# A minibinder against a bacterial S9 peptidase, one replacement at a time

A loop tryptophan, with a second tryptophan beside it, was the most distinctive residue of this site on a bacterial peptidase S9 prolyl oligopeptidase catalytic domain-containing protein. Much of the remaining surface was helical, mixing arginines and glutamates with nonpolar side chains.

Target sequence: MPFVAKDRDGKTDIWGVVTRPHPFDPKMKYPVIENIYAGPHGSFAPRSFNWWHRNHRELSMLGFYVVQMDGRGTSNRGKEFHQVSWRNLKDGGFPDRIAWIKALAKFEPNMDISRVGIYGGSAGGQNTAHALLLHGEFYKAGAADCGCYDNRIDKLWWNEQWLGYPVGPWYDENSCARYAANLRGRLFLSVGEADTNVDVKCSYDFRDALLAAGKKDQFEFHVVPGANHGAGESNEMREKRARFFESALGKPLAL

Starting binder: MTLEELKELIETEGEKVFDRFIKENNVKELTDSVRFLLSFRMFSKASDLVEENPEAVKSEEDYDEALSVMDKVLVRKVKERF

In silico complex, binder last:
């Protein structure tokens, strides 16, 4: 189902989709999961039916609302909207995303926005980590796959477009490891052992930062043997991720 | 394949997934954890069948209808077994 709400400034329409729990019981309150990819090169919100909605349907059949929207900083919404990403990838459009989810909850009384999770891969993995580290008052659980958690480690040509060149202090300011001590909720981290797209060191360094910050009881770390980029989307890993969300966000509750 | 043929396939394959899961895991009690895992595997199978038969699903409503068959299978098989 499509939904639209204003951005953080009340100016720009943010388009997205919501998938209700199925079966749906109007006497229940349901946790919410956001699917995020807020990389600056594209719109993530679907405008037509496609197979990539599979995760939304699987989670909805397990008693979750699933949401996906464009936030500030994606390239499909105009110049001002896109320019928020310059040297500020940690923003991730989260003020817009939080406002959008809160606006949706006014029309969806069965949403429990005290129990919001988030997941994403690659740039969406970094976004997911930022959500939990910088917006933990709203996002309670995050599942991040193959994330580029430290932009100094990999993909410098891509990072130059958004963080500048040479490597400056904003690379550290957008690093997930810098904020590891901020983790309030729970993280599920996954990475393919043989990832040829994003250096696995990004994931290992982030794990080590979380351990150094005393967060060992607040995250899981999964290395998928022999897997490449996107290992978190295998049947086995999607199952583990779904169980993580059930554990962290709980079941549907009576109104 | 038609949507109705896909729905029949989902029902047949869903029963197999349920029965295999119960047997392989020696399930004697349907705890909340076991129910959650069983549900995920059955719905993942339904998603596989939809992806393998894309011409059967022409809209979001068709997709939801196909997946809802698996929910009905789960409810029925739980009731029959437990």
């Amino acid at each position: 189902m499509p939904f639209v709400a204003k951005d953080r400034d009340g100016k720009t329409d943010i388009w997205g989709v919501v998938t209700r729990p199925h079966p749906f019981d109007p006497k229940m309150k349901y946790p919410v999961i956001e699917n995020i990819y807020a990389g600056p090169h594209g719109s993530f919100a679907p405008r037509s039916f496609n197979w990539w909605h599979r995760n939304h349907r699987e989670l909805s059949m397990l008693g979750f609302y699933v949401v996906q929207m464009d936030g500030r900083g994606t390239s499909n919404r105009g110049k001002e909207f896109h320019q928020v990403s310059w040297r500020n990838l940690k923003d991730g459009g989260f003020p817009d995303r939080i406002a959008w989810i809160k606006a949706l909850a006014k029309f969806e009384p069965n949403m429990d926005i005290s129990r919001v999770g988030i997941y994403g891969g690659s740039a969406g993995g970094q976004n997911t980590a930022h959500a939990l580290l910088l917006h933990g008052e709203f996002y309670k659980a995050g599942a991040a796959d193959c994330g580029c958690y430290d932009n100094r480690i990999d993909k410098l040509w891509w990072n130059e477009q958004w963080l500048g060149y040479p490597v400056g202090p904003w690379y550290d300011e957008n690093s997930c490891a810098r904020y590891a001590a901020n983790l309030r909720g729970r993280l599920f981290l996954s990475v393919g052992e043989a990832d040829t797209n994003v250096d696995v060191k990004c994931s290992y360094d982030f794990r080590d930062a979380l351990l150094a910050a005393g967060k060992k009881d607040q995250f899981e770390f999964h290395v998928v043997p022999g897997a490449n980029h996107g290992a978190g989307e295998s049947n086995e890993m999607r199952e583990k991720r779904a169980r993580f969300f059930e554990s962290a966000l709980g079941k549907p509750l009576a109104l | 394949m038609t949507l109705e043929e896909l729905k029949e396939l989902i029902e047949t394959e869903g029963e197999k997934v349920f029965d295999r899961f119960i047997k392989e895991n020696n399930v004697k009690e349907l705890t909340d954890s076991v129910r959650f895992l069983l549900s995920f595997r059955m719905f993942s199978k339904a998603s596989d069948l939809v992806e393998e038969n894309p011409e059967a699903v022409k809209s979001e409503e068709d997709y939801d209808e196909a997946l809802s068959v698996m929910d009905k299978v789960l409810v029925r098989k739980v009731k029959e077994r437990f």

The 82-residue minibinder met the target mainly through its second and third helices. All structures and binding changes described here were predicted by computation, and none was observed experimentally. Each variant was made from, and compared with, the incumbent, meaning the best design up to that point.

## Around the target's Arg54, Arg57 and Glu58

S47R, in binder helix 2, was predicted to diminish binding. Ser47 had rested against the target's Arg54 and hydrogen-bonded to its Glu58. The arginine could not be placed reliably, so crowding and repulsion near Arg54 were only possible explanations. Serine stayed.

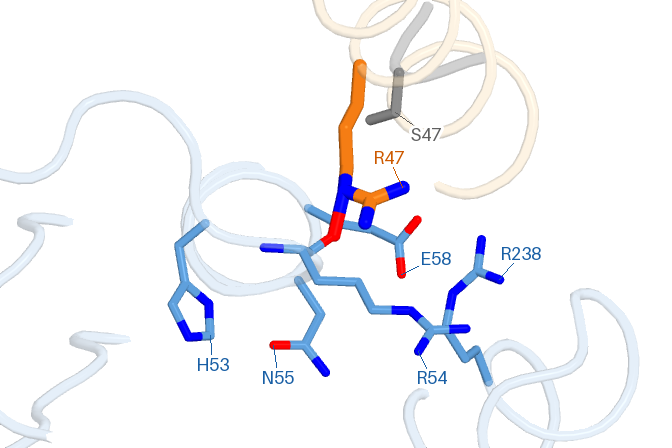
S47R near the target's Arg54, Glu58 and Arg238, with the old side chain in gray, the new one in orange and target residues in blue. Dashes in these pictures mark polar contacts in a single prediction; the discussion ignores those that don't recur across predictions.

E60R, in helix 3, scored level with the incumbent and was not kept. Glu60 had touched the target's Phe49 and formed a salt bridge with its Arg57, whereas arginine only grazed the target's Met1. The contacts did not explain why losing the bridge cost so little.

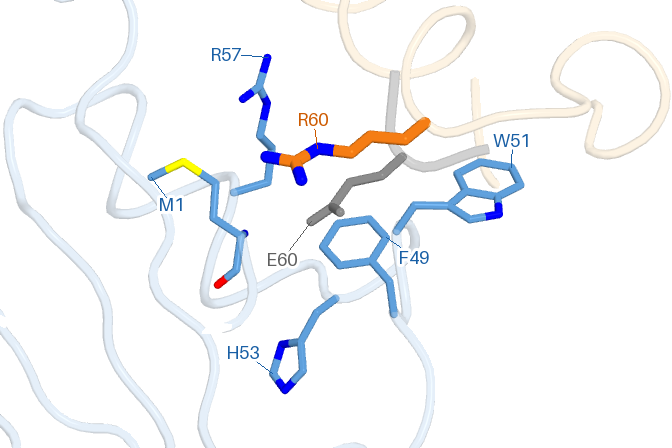
E60R with the target's Met1, Phe49, Trp51 and Arg57.

Y63L, also in helix 3, was predicted to boost binding and was carried forward. Tyrosine had packed against the target's Trp51 and Arg57, while leucine merely brushed Arg57. Elsewhere, binder Ser68 gained a hydrogen bond to target His22, so the smaller side chain may have let the helix settle differently.

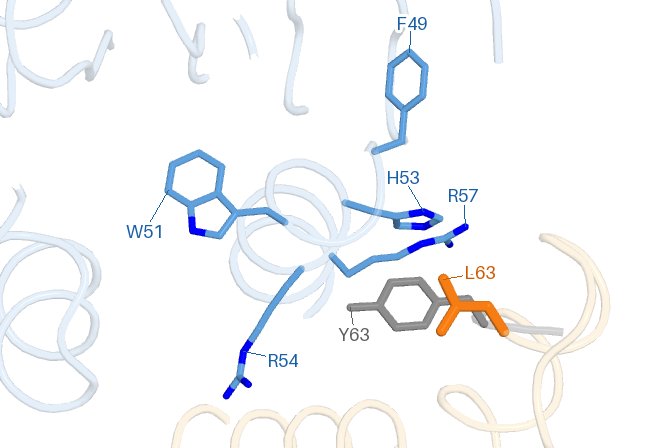
Y63L beside the target's Trp51, Arg54 and Arg57.

With L63F, the modelled interface deteriorated. Leucine's light touch on target Arg57 gave way to a ring whose position was uncertain. Taken with the tyrosine result, this suggested that aromatic bulk fitted poorly here.

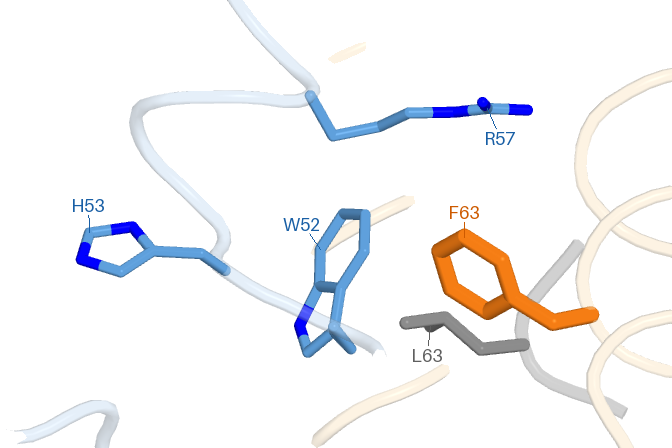
L63F beside the target's Trp52, His53 and Arg57.

L63K scored far below the incumbent. Lysine also lacked a dependable placement, but a positive charge where leucine had brushed target Arg57 would plausibly be repelled. Leu63 remained.

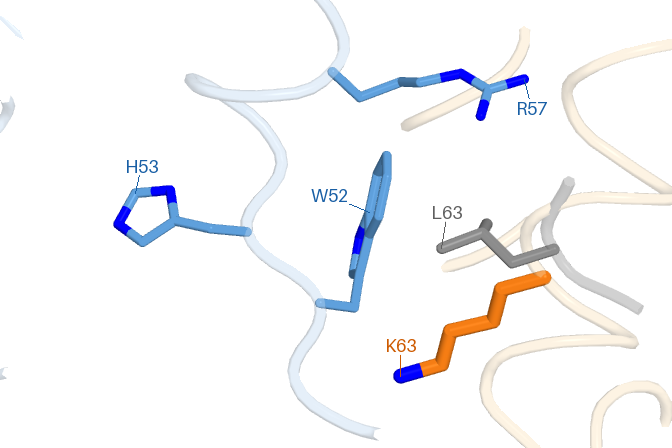
L63K with the target's Trp52, His53 and Arg57.

## The target's Ala242 patch and His22 loop

F40H, in helix 2, left predicted binding about the same, and phenylalanine stayed. Phe40 had contacted the target's Leu62, Arg238, Glu239 and Ala242, of which histidine kept Leu62 and Glu239. New packing of binder Phe43 on target Leu62, and of binder Leu63 on target Arg57, may have compensated.

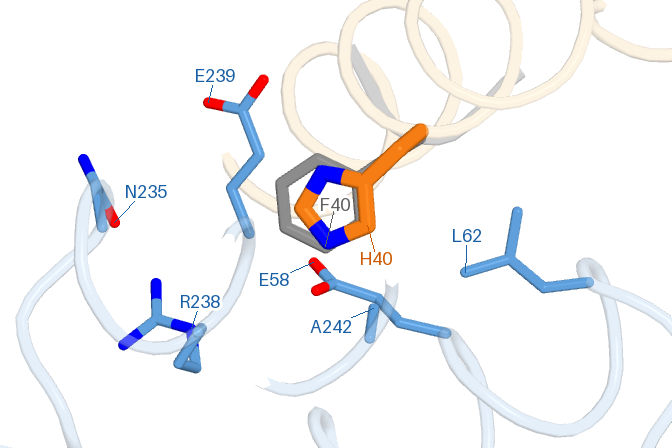
F40H among the target's Leu62, Arg238, Glu239 and Ala242.

D64L, in helix 3, was predicted to improve binding and joined Y63L in the incumbent. It traded a salt bridge with target Arg57 for packing on target His22. Binder Glu60 and Leu63 gained contact with the target's Trp51 and Arg57 respectively, while binder Leu67 left Arg57. Salt bridges compete with water, so nonpolar contact with the histidine ring may have been worth more.

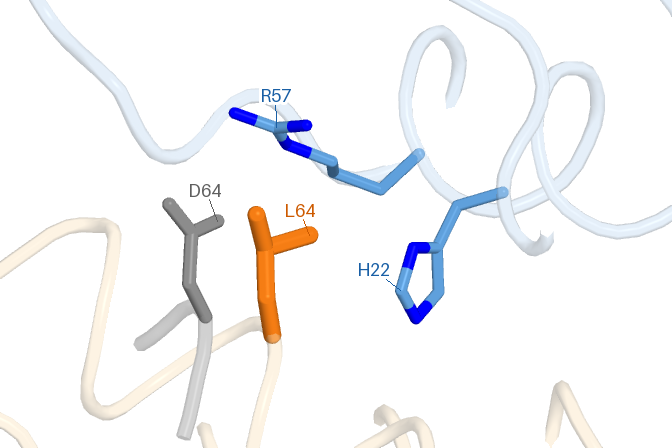
D64L with the target's His22 and Arg57.

F36H, in helix 2, was predicted to impair binding severely and was dropped. Histidine kept phenylalanine's contacts with the target's Leu62, Ala242, Arg243 and Glu246, and even added hydrogen bonds to Glu246 and the Arg243 backbone. The contacts therefore did not account for the loss, although burying a polar ring may have cost more than those bonds repaid.

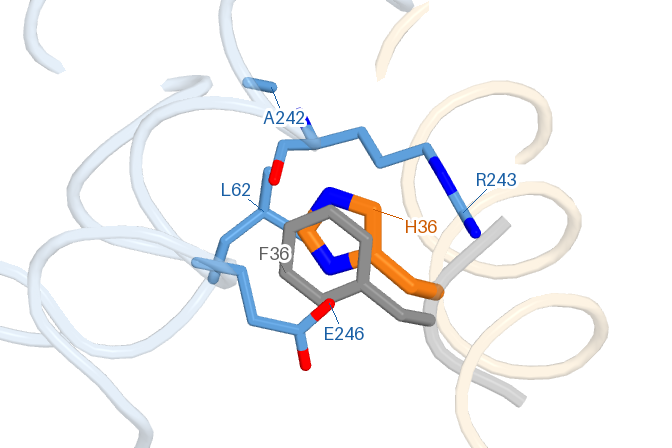
F36H among the target's Leu62, Ala242, Arg243 and Glu246.

With D71Y, in helix 3, the modelled interface improved, and this variant became the incumbent. Both side chains lay against target Pro23, so no new partner explained the gain. Aromatic rings often stack well on proline, which probably made tyrosine a better match than a carboxylate.

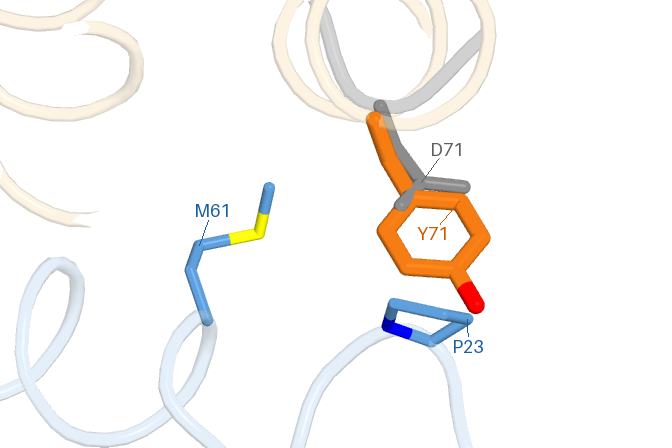
D71Y near the target's Pro23 and Met61.

## Along the binder's second helix

L37S scored above the incumbent and was retained. Leucine had leaned on target Glu239, whereas serine hydrogen-bonded to both Glu239 and Arg243. Binder Ser33 also gained a hydrogen bond to target Arg243, and binder Arg41 packed on Glu239, though binder Phe40 lost target Leu62. This charged stretch apparently suited a small hydroxyl better than a hydrocarbon.

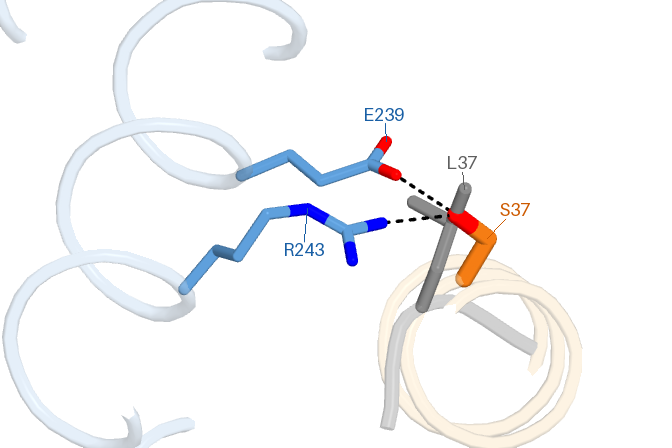
L37S with the target's Glu239 and Arg243.

V50I made no appreciable difference to predicted binding, so valine stayed. In the incumbent, Val50 sat against target Trp52, and isoleucine did likewise. The extra carbon seemed to be tolerated without adding anything.

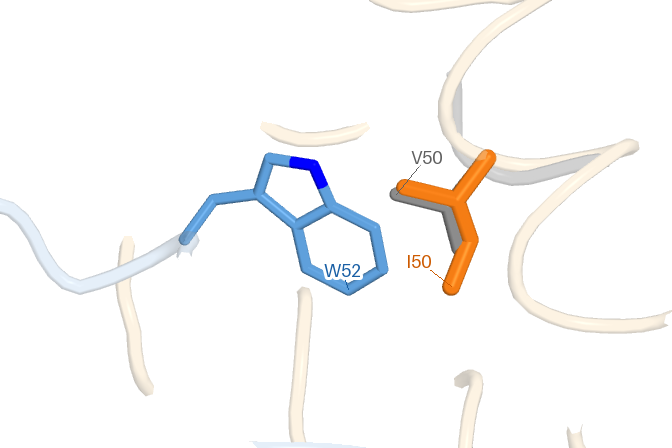
V50I beside the target's Trp52.

With F40E, the modelled interface deteriorated sharply. Phenylalanine had covered the target's Arg238, Glu239 and Ala242. Glutamate touched Leu62 and Glu239 but brought its negative charge close to the target's Glu58 and Glu239, and binder Ser37 lost its hydrogen bond to the latter. Since histidine had been tolerated here, repulsion was a likelier cause than polarity alone. Phe40 was kept.

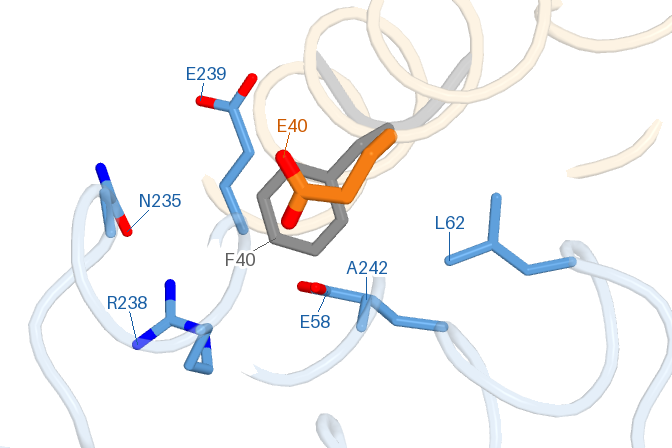
F40E among the target's Glu58, Leu62, Arg238 and Glu239.

S33R scored on a par with the incumbent and was not adopted. Serine's hydrogen bonds to target Arg243 gave way to packing between two like-charged arginines, and binder Ser37 also lost its bond to Arg243. The added packing may have offset these penalties.

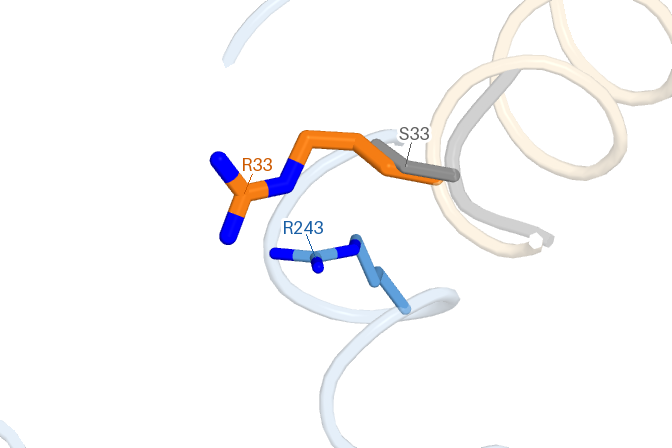
S33R next to the target's Arg243.

S44Y was predicted to diminish binding, leaving serine in place. Tyrosine kept the backbone hydrogen bond to target Arg54 but lost serine's side-chain bond to it. The ring contacted the target's Arg54, Glu58, Asn235 and Arg238, and the tyrosine hydrogen-bonded to the last two. However, binder Ser47 lost its bond to target Glu58 and binder Glu60 left target Phe49, suggesting that the bulk disturbed the wider fit.

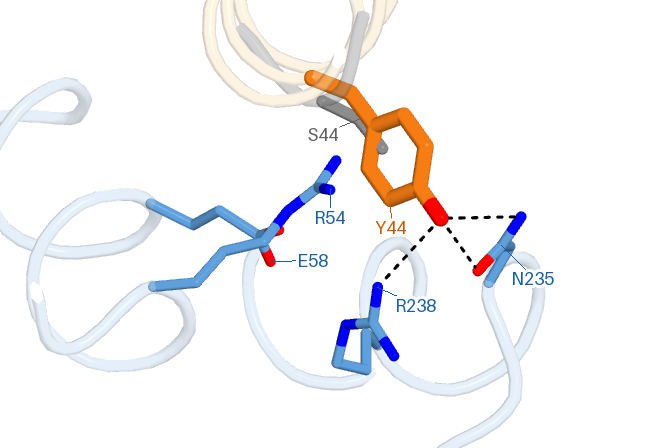
S44Y among the target's Arg54, Glu58, Asn235 and Arg238.

## At the target's tryptophan pair

V50A scored below the incumbent and was set aside. Alanine still reached target Trp52, but binder Ser47 lost its hydrogen bond to target Glu58, despite some added packing by binder Phe40 and Glu60. With isoleucine tolerated, the position seemed to need at least valine's bulk.

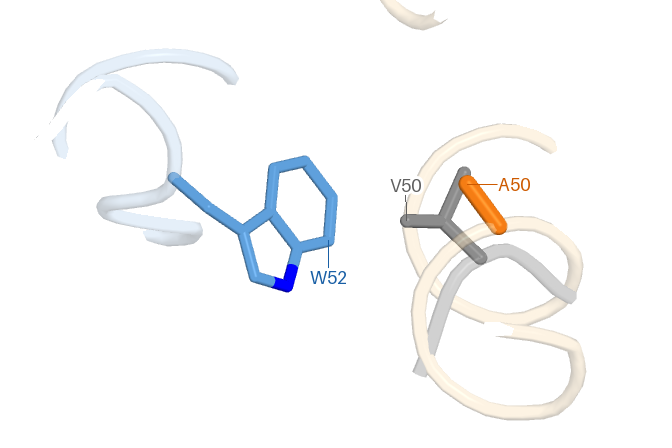
V50A beside the target's Trp52.

V57I, in the loop between binder helices 2 and 3, left the modelled interface about as good as before. Both residues packed against target Trp51, and the longer one found no new partner. Valine remained.

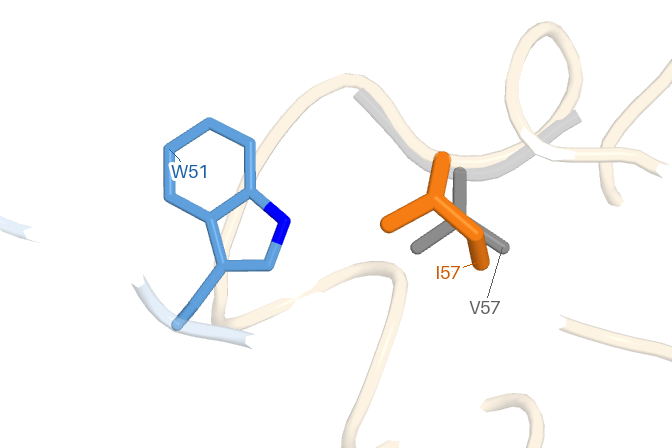
V57I beside the target's Trp51.

S59L, in the same loop, scored about even with the incumbent and was not taken forward. Serine and leucine each only skimmed target Trp51, so the position was probably too peripheral for added hydrophobicity to matter.

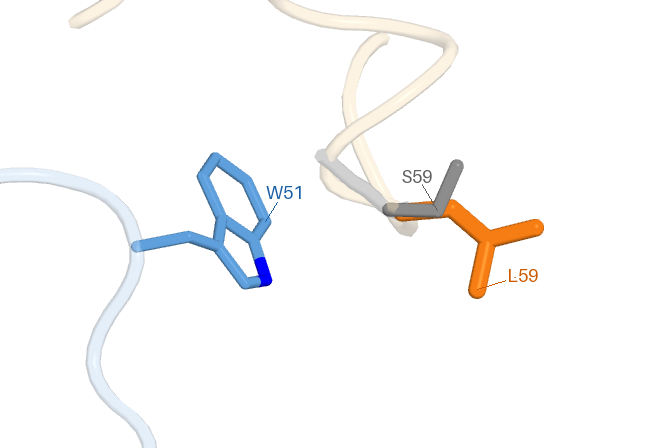
S59L near the target's Trp51.

## The interface as a whole

The best design overall combined L37S/Y63L/D64L/D71Y. It scored far above the starting binder, and its interface was predicted with confidence.

Final binder: MTLEELKELIETEGEKVFDRFIKENNVKELTDSVRFSLSFRMFSKASDLVEENPEAVKSEEDLLEALSVMYKVLVRKVKERF

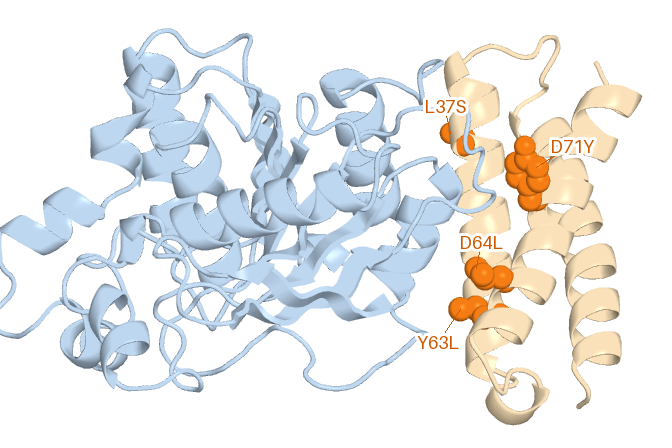
The whole final complex, with the target in pale blue, the binder in pale orange and side chains that differ from the start as orange spheres.

On binder helix 2, the predictions favored phenylalanine at 36, against the target's Leu62 and Ala242, and an uncharged ring at 40. Small hydrogen-bonding serines were preferred at 37, 44 and 47, facing the target's arginines and glutamates, along with valine or isoleucine at 50 against target Trp52. Binder Asp32, Arg41, Asp48 and Glu51 supplied modelled salt bridges, although no variant tested them.

On helix 3, the predictions favored leucine at 63 near the target's tryptophans and Arg57, leucine at 64 against its His22, and tyrosine at 71 on its Pro23. Binder positions 33, 57, 59 and 60 were indifferent to the replacements tried. The choices to avoid, by these predictions, were above all histidine at 36, glutamate at 40 and lysine at 63, followed by tyrosine at 44, arginine at 47, alanine at 50 and aromatic bulk at 63.